The target, a DUF1203 domain-containing protein from Paremcibacter congregatus: MRRQQMSFIFNALDDREFSHLYGLSDAELAAQGVVTRIADSPSFPCRVTLEGARIGERVLLLNHTHLDVNSPYRASYAIYVRDGAKTRRLAPGELPDYLQNAQIALRAFDRKALLVAYQLTPGSDAHDYLDEMLAQPEVAHVDVHFAGPGCYFGRVTRCP

The starting design, a 63-residue minibinder: MSEEEKLRELEEHLEGFLRELEFLLKAFEKKGPPNPEKSLEILFKSFIEDLEHFEKHGEFPHF

Backbone model:
């Protein structure tokens, strides 16, 4: 089904932020506070590819400041990145398949990174909430976190 | 996983839950979430499901 009135882009993290870590040994990574794991299931969601890791794949667990601004909502969290990951580019109005069966929080922020709106939702219902939130002109972006632990997953912005 | 590592994971997961609760409460200070009953349901259901996973597997799900 084609969505002709979509007005947002779901943004993965840029692989250039992490490429200096790719291929390093466990010891070299530990020296930088990065934990390595070998994925034993697809349930290691990568924030660069927006997909779960493949079984047997090396994943990096690292602290990432996803809202790095002068705001009370300045925040960081531990995230997974697949070793060697390349940034996923999604089409307008497209959401990652990984979210389809996830429970997520939508945190809508203004240009000063102050909270405007918030909703917890199954990922399958997220599209309509995102449309509604981003229709509000004061909303600059919506950050998507997993419900429960609150881990950052990705950022949604209006299409230019 | 050692008992110390399990306690650390539990503490970190609880801190995440409390942070999501704080966001939900902050939203009520303004207009509230568009669907507050759904938000409360998911907040607690997700936390309980994660605890059940921890009891069964000795570790939380990966996120």
């Amino acid at each position: 089904m084609r969505r002709q009135q979509m007005s947002f882009i779901f943004n993965a993290l840029d692989d250039r932020e992490f490429s200096h870590l790719y291929g390093l040994s466990d010891a070299e990574l530990a020296a930088q506070g990065v934990v390595t794991r070998i994925a034993d299931s697809p349930s290691f969601p990568c924030r660069v590819t927006l997909e779960g890791a493949r079984i047997g794949e090396r994943v990096l667990l690292l602290n990432h400041t996803h809202l790095d601004v002068n705001s009370p909502y300045r925040a960081s969290y531990a995230i997974y990145v697949r070793d060697g990951a390349k940034t996923r580019r999604l089409a307008p109005g497209e959401l990652p398949d990984y979210l389809q069966n996830a429970q997520i929080a939508l945190r809508a922020f203004d240009r000063k990174a102050l909270l405007v709106a918030y909703q917890l939702t199954p990922g399958s219902d997220a599209h309509d909430y995102l449309d509604e939130m981003l229709a509000q002109p004061e909303v600059a972006h919506v950050d998507v976190h997993f419900a429960g632990p609150g881990c950052y997953f990705g950022r949604v912005t209006r299409c230019p | 996983m050692s008992e110390e590592e399990k306690l650390r994971e539990l503490e970190e997961h609880l801190e995440g839950f409390l942070r999501e609760l704080e966001f939900l409460l902050k939203a009520f200070e303004k207009k509230g979430p568009p669907n507050p009953e759904k938000s409360l349901e998911i907040l607690f259901k997700s936390f309980i499901e994660d605890l059940e996973h921890f009891e069964k597997h000795g570790e939380f799900p990966h996120f």

The site centres on the target strand that carries Y118, Q119 and L120, flanked by R107, a helix bearing Y129 and a loop around P149. The binder meets it with two helices and their connecting loop, while its tail reaches target F44, R47 and Y80. All structures and outcomes here are model predictions, untested by experiment. Each round modifies the parent sequence, the best design so far.

Round 1 combines G16F, S39I and D50Q. All told, the variant is predicted to bind more weakly. In the second helix, binder S39 hydrogen-bonds to target Q119 and the L120 backbone, whereas isoleucine only rests against Y118 and L120. Binder F16 meets target P149, Q50 stays marginal, and binder E20 loses its hydrogen bonds to target Y118. The lost polar contacts may outweigh the added packing.

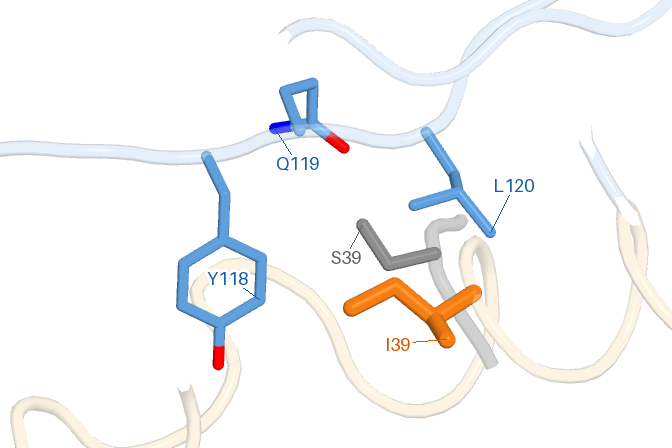
S39I beside target Y118, Q119 and L120, with the old side chain gray, the new one orange and target residues blue. These views use one predicted model apiece and draw its polar contacts as dashes; the description keeps to bonds found in a majority of the models.

Round 2 tries L24I, K38R and L43I, and the variant shows poorer predicted binding. Both isoleucines keep the leucines' contacts. Binder K38, however, lies against target P122 and forms a salt bridge with D125, and arginine maintains neither interaction. Conserving a charge does not guarantee conserving its geometry.

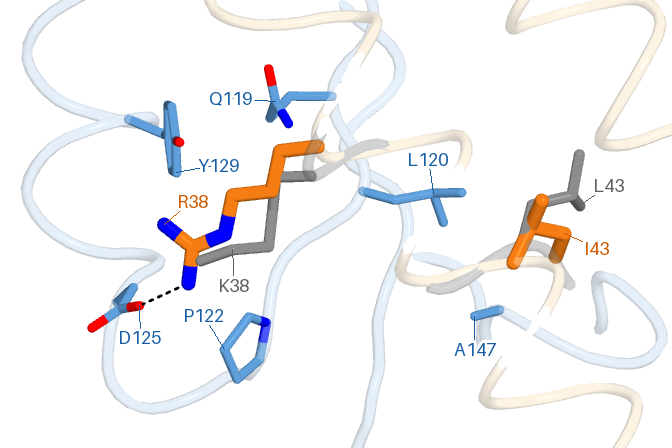
K38R and L43I near target L120, P122 and D125.

In round 3, F17H with K26N yields a binder expected to grip far less firmly than the parent sequence. Both first-helix positions originally just graze the target, and H17 actually gains contact with target G148 and P149. Binder N35 and S39 lose hydrogen bonds to the strand, but the local contacts do not explain so large a drop.

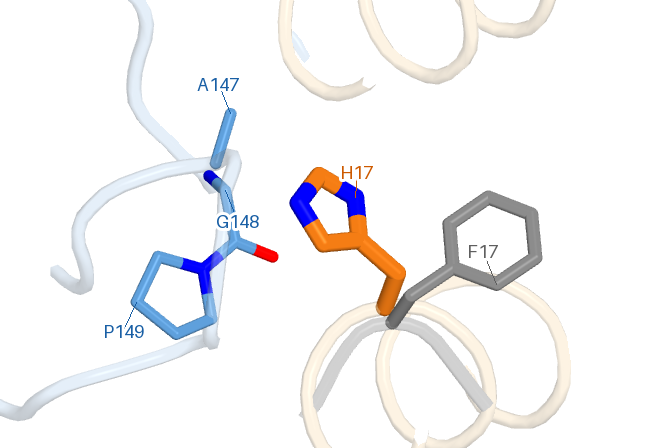
F17H beside target A147, G148 and P149.

Round 4 makes F63Y alone, and the binder's modelled hold stays about the same. Either ring at the end of the tail lies against target F146, P149 and C151, with a backbone hydrogen bond to R47. The added hydroxyl finds no partner, and the parent sequence stands.

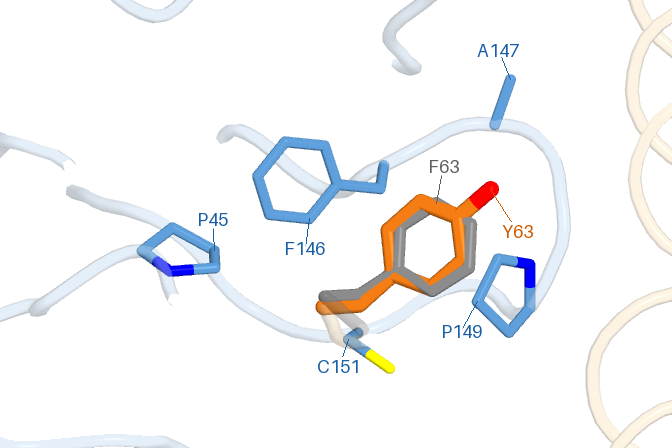
F63Y among target F146, P149 and C151.

Round 5 introduces P34I, and the variant is predicted to bind more strongly. In the connecting loop, proline touches target Q119 and Y129. Isoleucine reaches along the target helix to Y129, E132 and M133, and its backbone hydrogen-bonds to Q119. A larger hydrophobic side chain and a backbone freed from the proline ring plausibly both help, despite the loss of binder K38's salt bridge. P34I is carried forward.

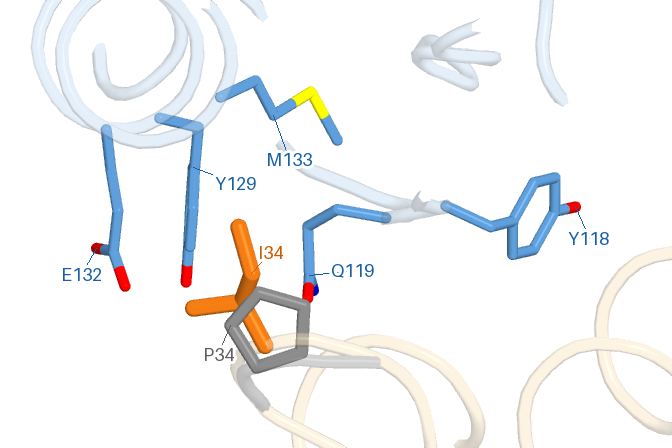
P34I with target Q119, Y129, E132 and M133.

Round 6 brings S46A, H53Y and F63Y, and the variant shows better computed binding. In the second helix, A46 keeps serine's contact with target A147 and adds Q103. Binder position 53 has no lasting target contact before or after, and Y63 repeats phenylalanine's contacts. No single substitution can take the credit, and all three join the parent sequence.

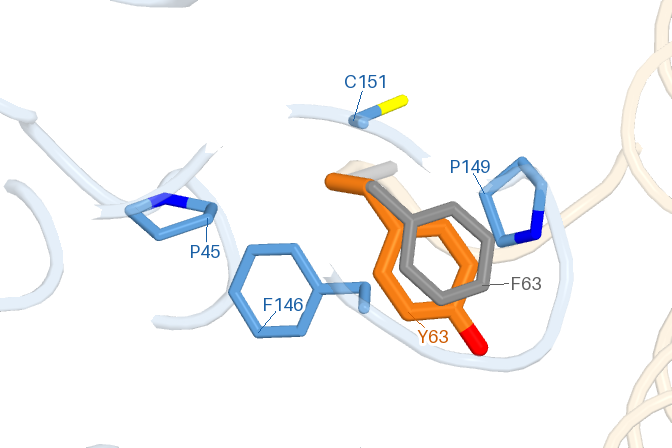
F63Y against target P45, F146, P149 and C151.

In round 7, I34E with H62M yields a binder predicted to grip far less firmly. Glutamate hydrogen-bonds to target Y129, but gives up packing against E132 and M133 and puts a negative charge near E132. Methionine still touches target F44 and Y80 but lacks histidine's hydrogen bond to Y80. Charge repulsion and lost contacts probably share the blame.

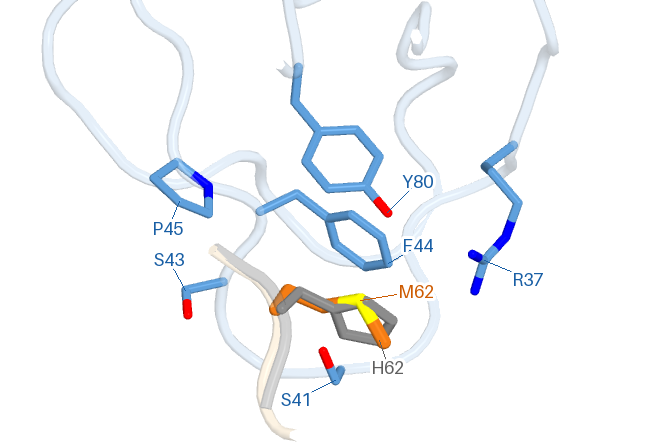
H62M beside target F44 and Y80.

Round 8 is the reversion A46S, which leaves the expected hold about the same. Serine retains target A147 and loses Q103, so that contact seems to matter little. With F63Y also neutral alone, the gain in round 6 may come from H53Y or from the combination, though the contacts do not show how. The parent sequence keeps A46.

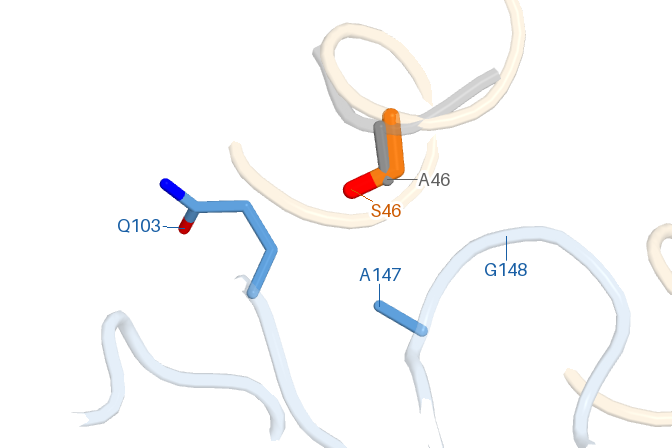
A46S near target Q103 and A147.

Round 9 combines E29K, G32L and I42T. Overall, the variant is predicted to bind no differently, and it is set aside. Where glycine has no steady contact, binder L32 lies along target L115, V116 and A117 and pairs its backbone with Y118. Meanwhile the smaller T42 loses target P122, and binder E20 loses its hydrogen bonds to target Y118. Position 29 stays off the interface. Gains and losses may cancel.

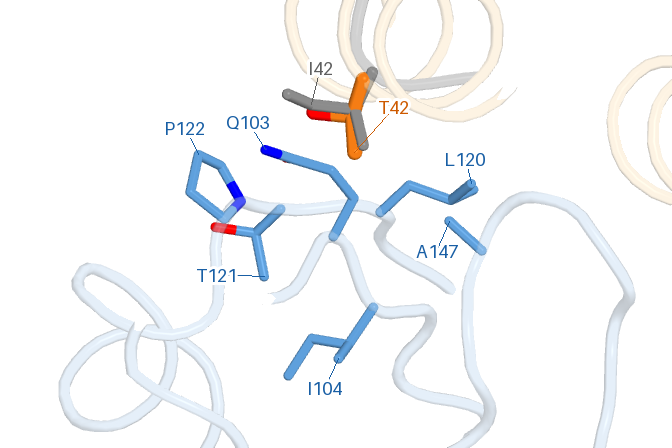
I42T with target Q103, L120, T121 and P122.

Round 10 pairs E41K with I42T, and predicted binding is essentially unchanged. Binder position 41 stays clear of the target. Threonine again keeps target Q103, L120 and T121 without P122, while binder K38 regains its salt bridge to target D125. A smaller branched residue seems tolerable at 42, but neither substitution is kept.

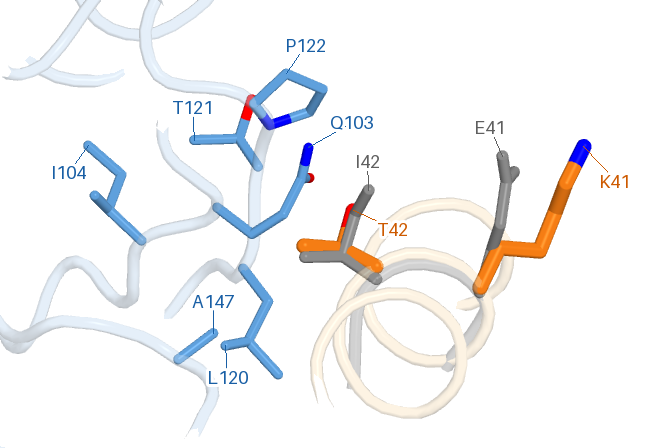
I42T and E41K, with target Q103, L120, T121 and P122.

In round 11, G32L alone yields a binder modelled to grip less firmly. Leucine again meets target L115, V116 and A117, now without backbone pairing to Y118. Nearby, binder I34 loses its hydrogen bond to target Q119 and its packing against Y129 and E132. The loop apparently gains a foothold at the expense of a better one.

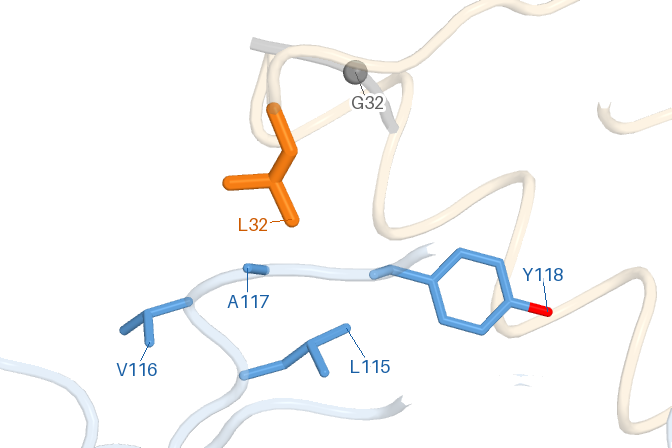
G32L beside target L115, V116, A117 and Y118.

Round 12 makes A27L, K38H and Y63M, and the predicted hold loosens sharply. In the parent sequence, A27 sits against target Y118, K38 only skims the surface, and Y63 lies on the target patch around F146. Crowding at 27 or loss of the ring at 63 could be responsible, but the variant cannot be placed reliably on the target, so these remain guesses.

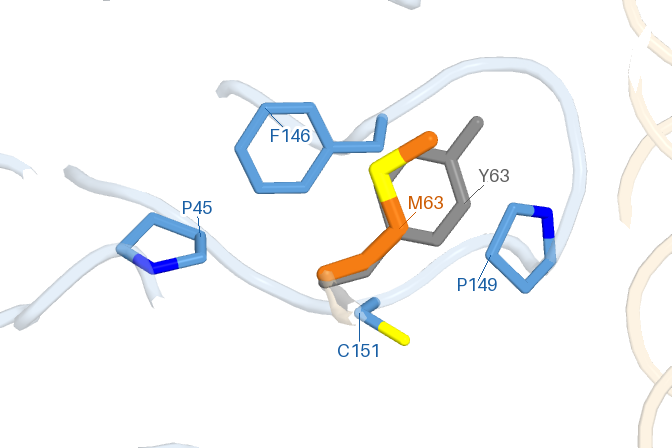
Y63M with target F146, P149 and C151.

Round 13 joins L7I to G32L, and the variant is predicted to bind far more weakly. As in round 11, binder L32 gains side-chain contacts without backbone pairing, and I34 loses hold of target Q119, Y129 and E132. Binder position 7 has no steady target contact, so the interface leaves the steeper fall unexplained.

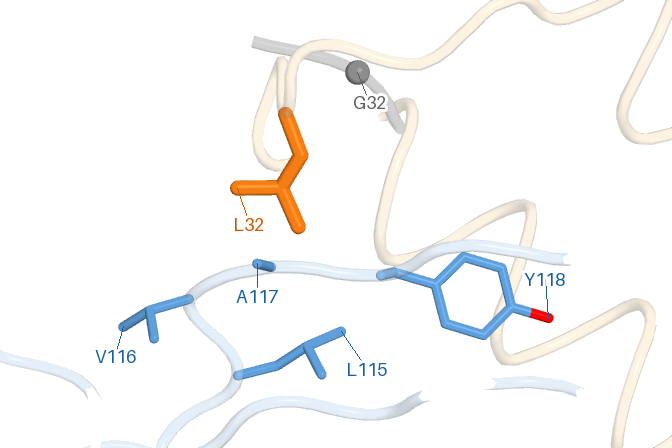
G32L along target L115 to Y118.

Round 14 combines G32L with P33V, and the variant shows better predicted binding. Binder L32 touches target L115 and V116 and pairs its backbone with Y118. V33 rests against target Y118, which proline only brushes, and I34 keeps its place on the target helix. Since G32L alone is unfavorable, P33V makes the difference, perhaps by letting the loop seat leucine without dislodging I34. Valine is not tested alone, and both substitutions are carried forward.

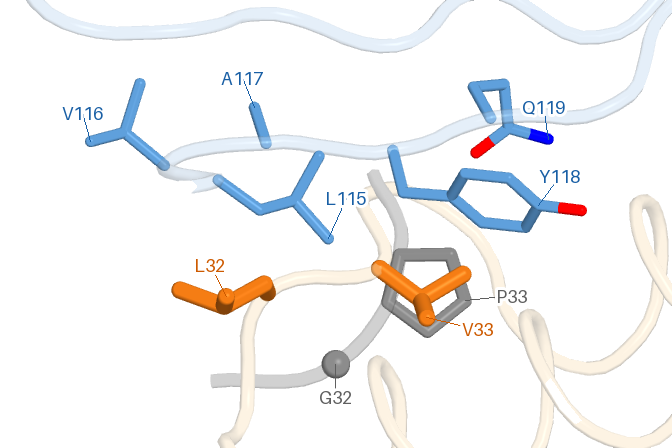
G32L and P33V with target L115, V116 and Y118.

In round 15, L32K, I34L and I42T yield a binder expected to grip about as firmly, so the parent sequence stands. Lysine preserves the contact with target V116 and the pairing with Y118, and hydrogen-bonds to the L115 backbone. L34 still covers target Y129, E132 and M133, while T42 again loses P122. Backbone pairing may matter more at binder position 32 than side-chain identity.

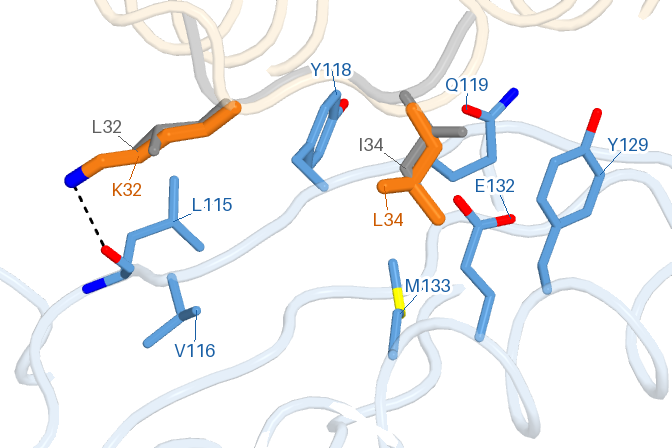
I34L and L32K near target V116, Y118, Y129, E132 and M133.

Round 16 makes I42M, P61S and H62M, and the computed hold loosens. Binder M42 loses target Q103, and S61 scarcely reaches target S43. M62 touches target S43, F44 and Y80 but again lacks the hydrogen bond to Y80. Both variants with H62M fare worse, which suggests that this bond matters, although neither isolates it.

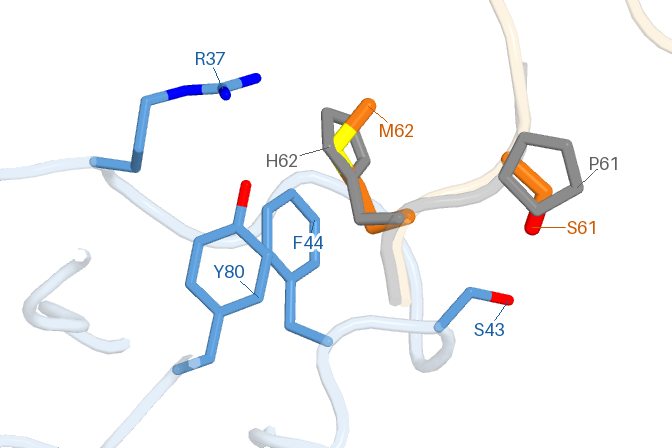
H62M and P61S beside target S43, F44 and Y80.

Round 17 tries H13P, S39D and K45S. All told, the variant is predicted to bind more weakly. Binder position 13 loses target P149, and position 45 loses target Q103. Aspartate keeps the hydrogen bond to target Q119 but not the one to the L120 backbone, possibly because it lacks serine's hydroxyl donor. Proline may also distort the first helix.

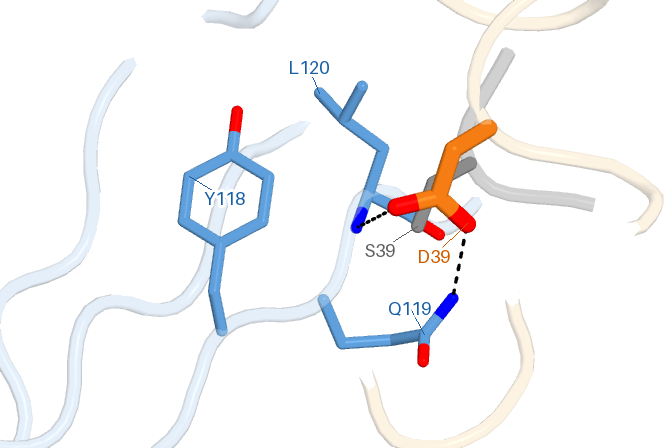
S39D beside target Y118, Q119 and L120.

The best design overall comes from round 14. It carries G32L, P33V, P34I, S46A, H53Y and F63Y, has a confidently modelled interface, and is predicted to bind far better than the starting design.

Its sequence: MSEEEKLRELEEHLEGFLRELEFLLKAFEKKLVINPEKSLEILFKAFIEDLEYFEKHGEFPHY

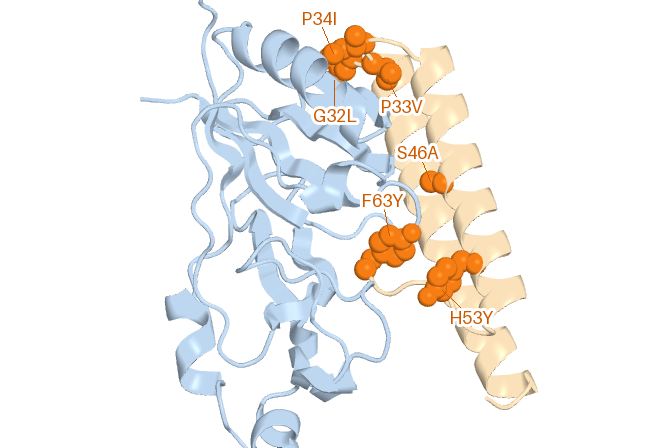
The final complex, with the target pale blue, the binder pale orange and side chains that differ from the start as orange spheres.

For this target, the predictions favor a binder loop that pairs its backbone with target Y118 and Q119 and presents isoleucine or leucine at 34 to target Y129, E132 and M133. Leucine at 32 is favored together with valine at 33, and lysine appears acceptable in its place. In the first helix, the best design keeps acidic E20 against target R107, and hydrophobic F23, L24 and A27 around target Y118. The second helix offers a small hydrogen-bond donor at 39 and a branched side chain at 42. In the tail, the predictions favor histidine at 62 for target Y80, and phenylalanine or tyrosine at 63 for target F146, P149 and C151.

The predictions disfavor loop changes that pull I34 off the target helix. On the less direct evidence of combined substitutions, they also argue against a negative charge at 34, proline at 13, replacing F17 or the ring at 63, and giving up the hydrogen bonds of S39 and H62.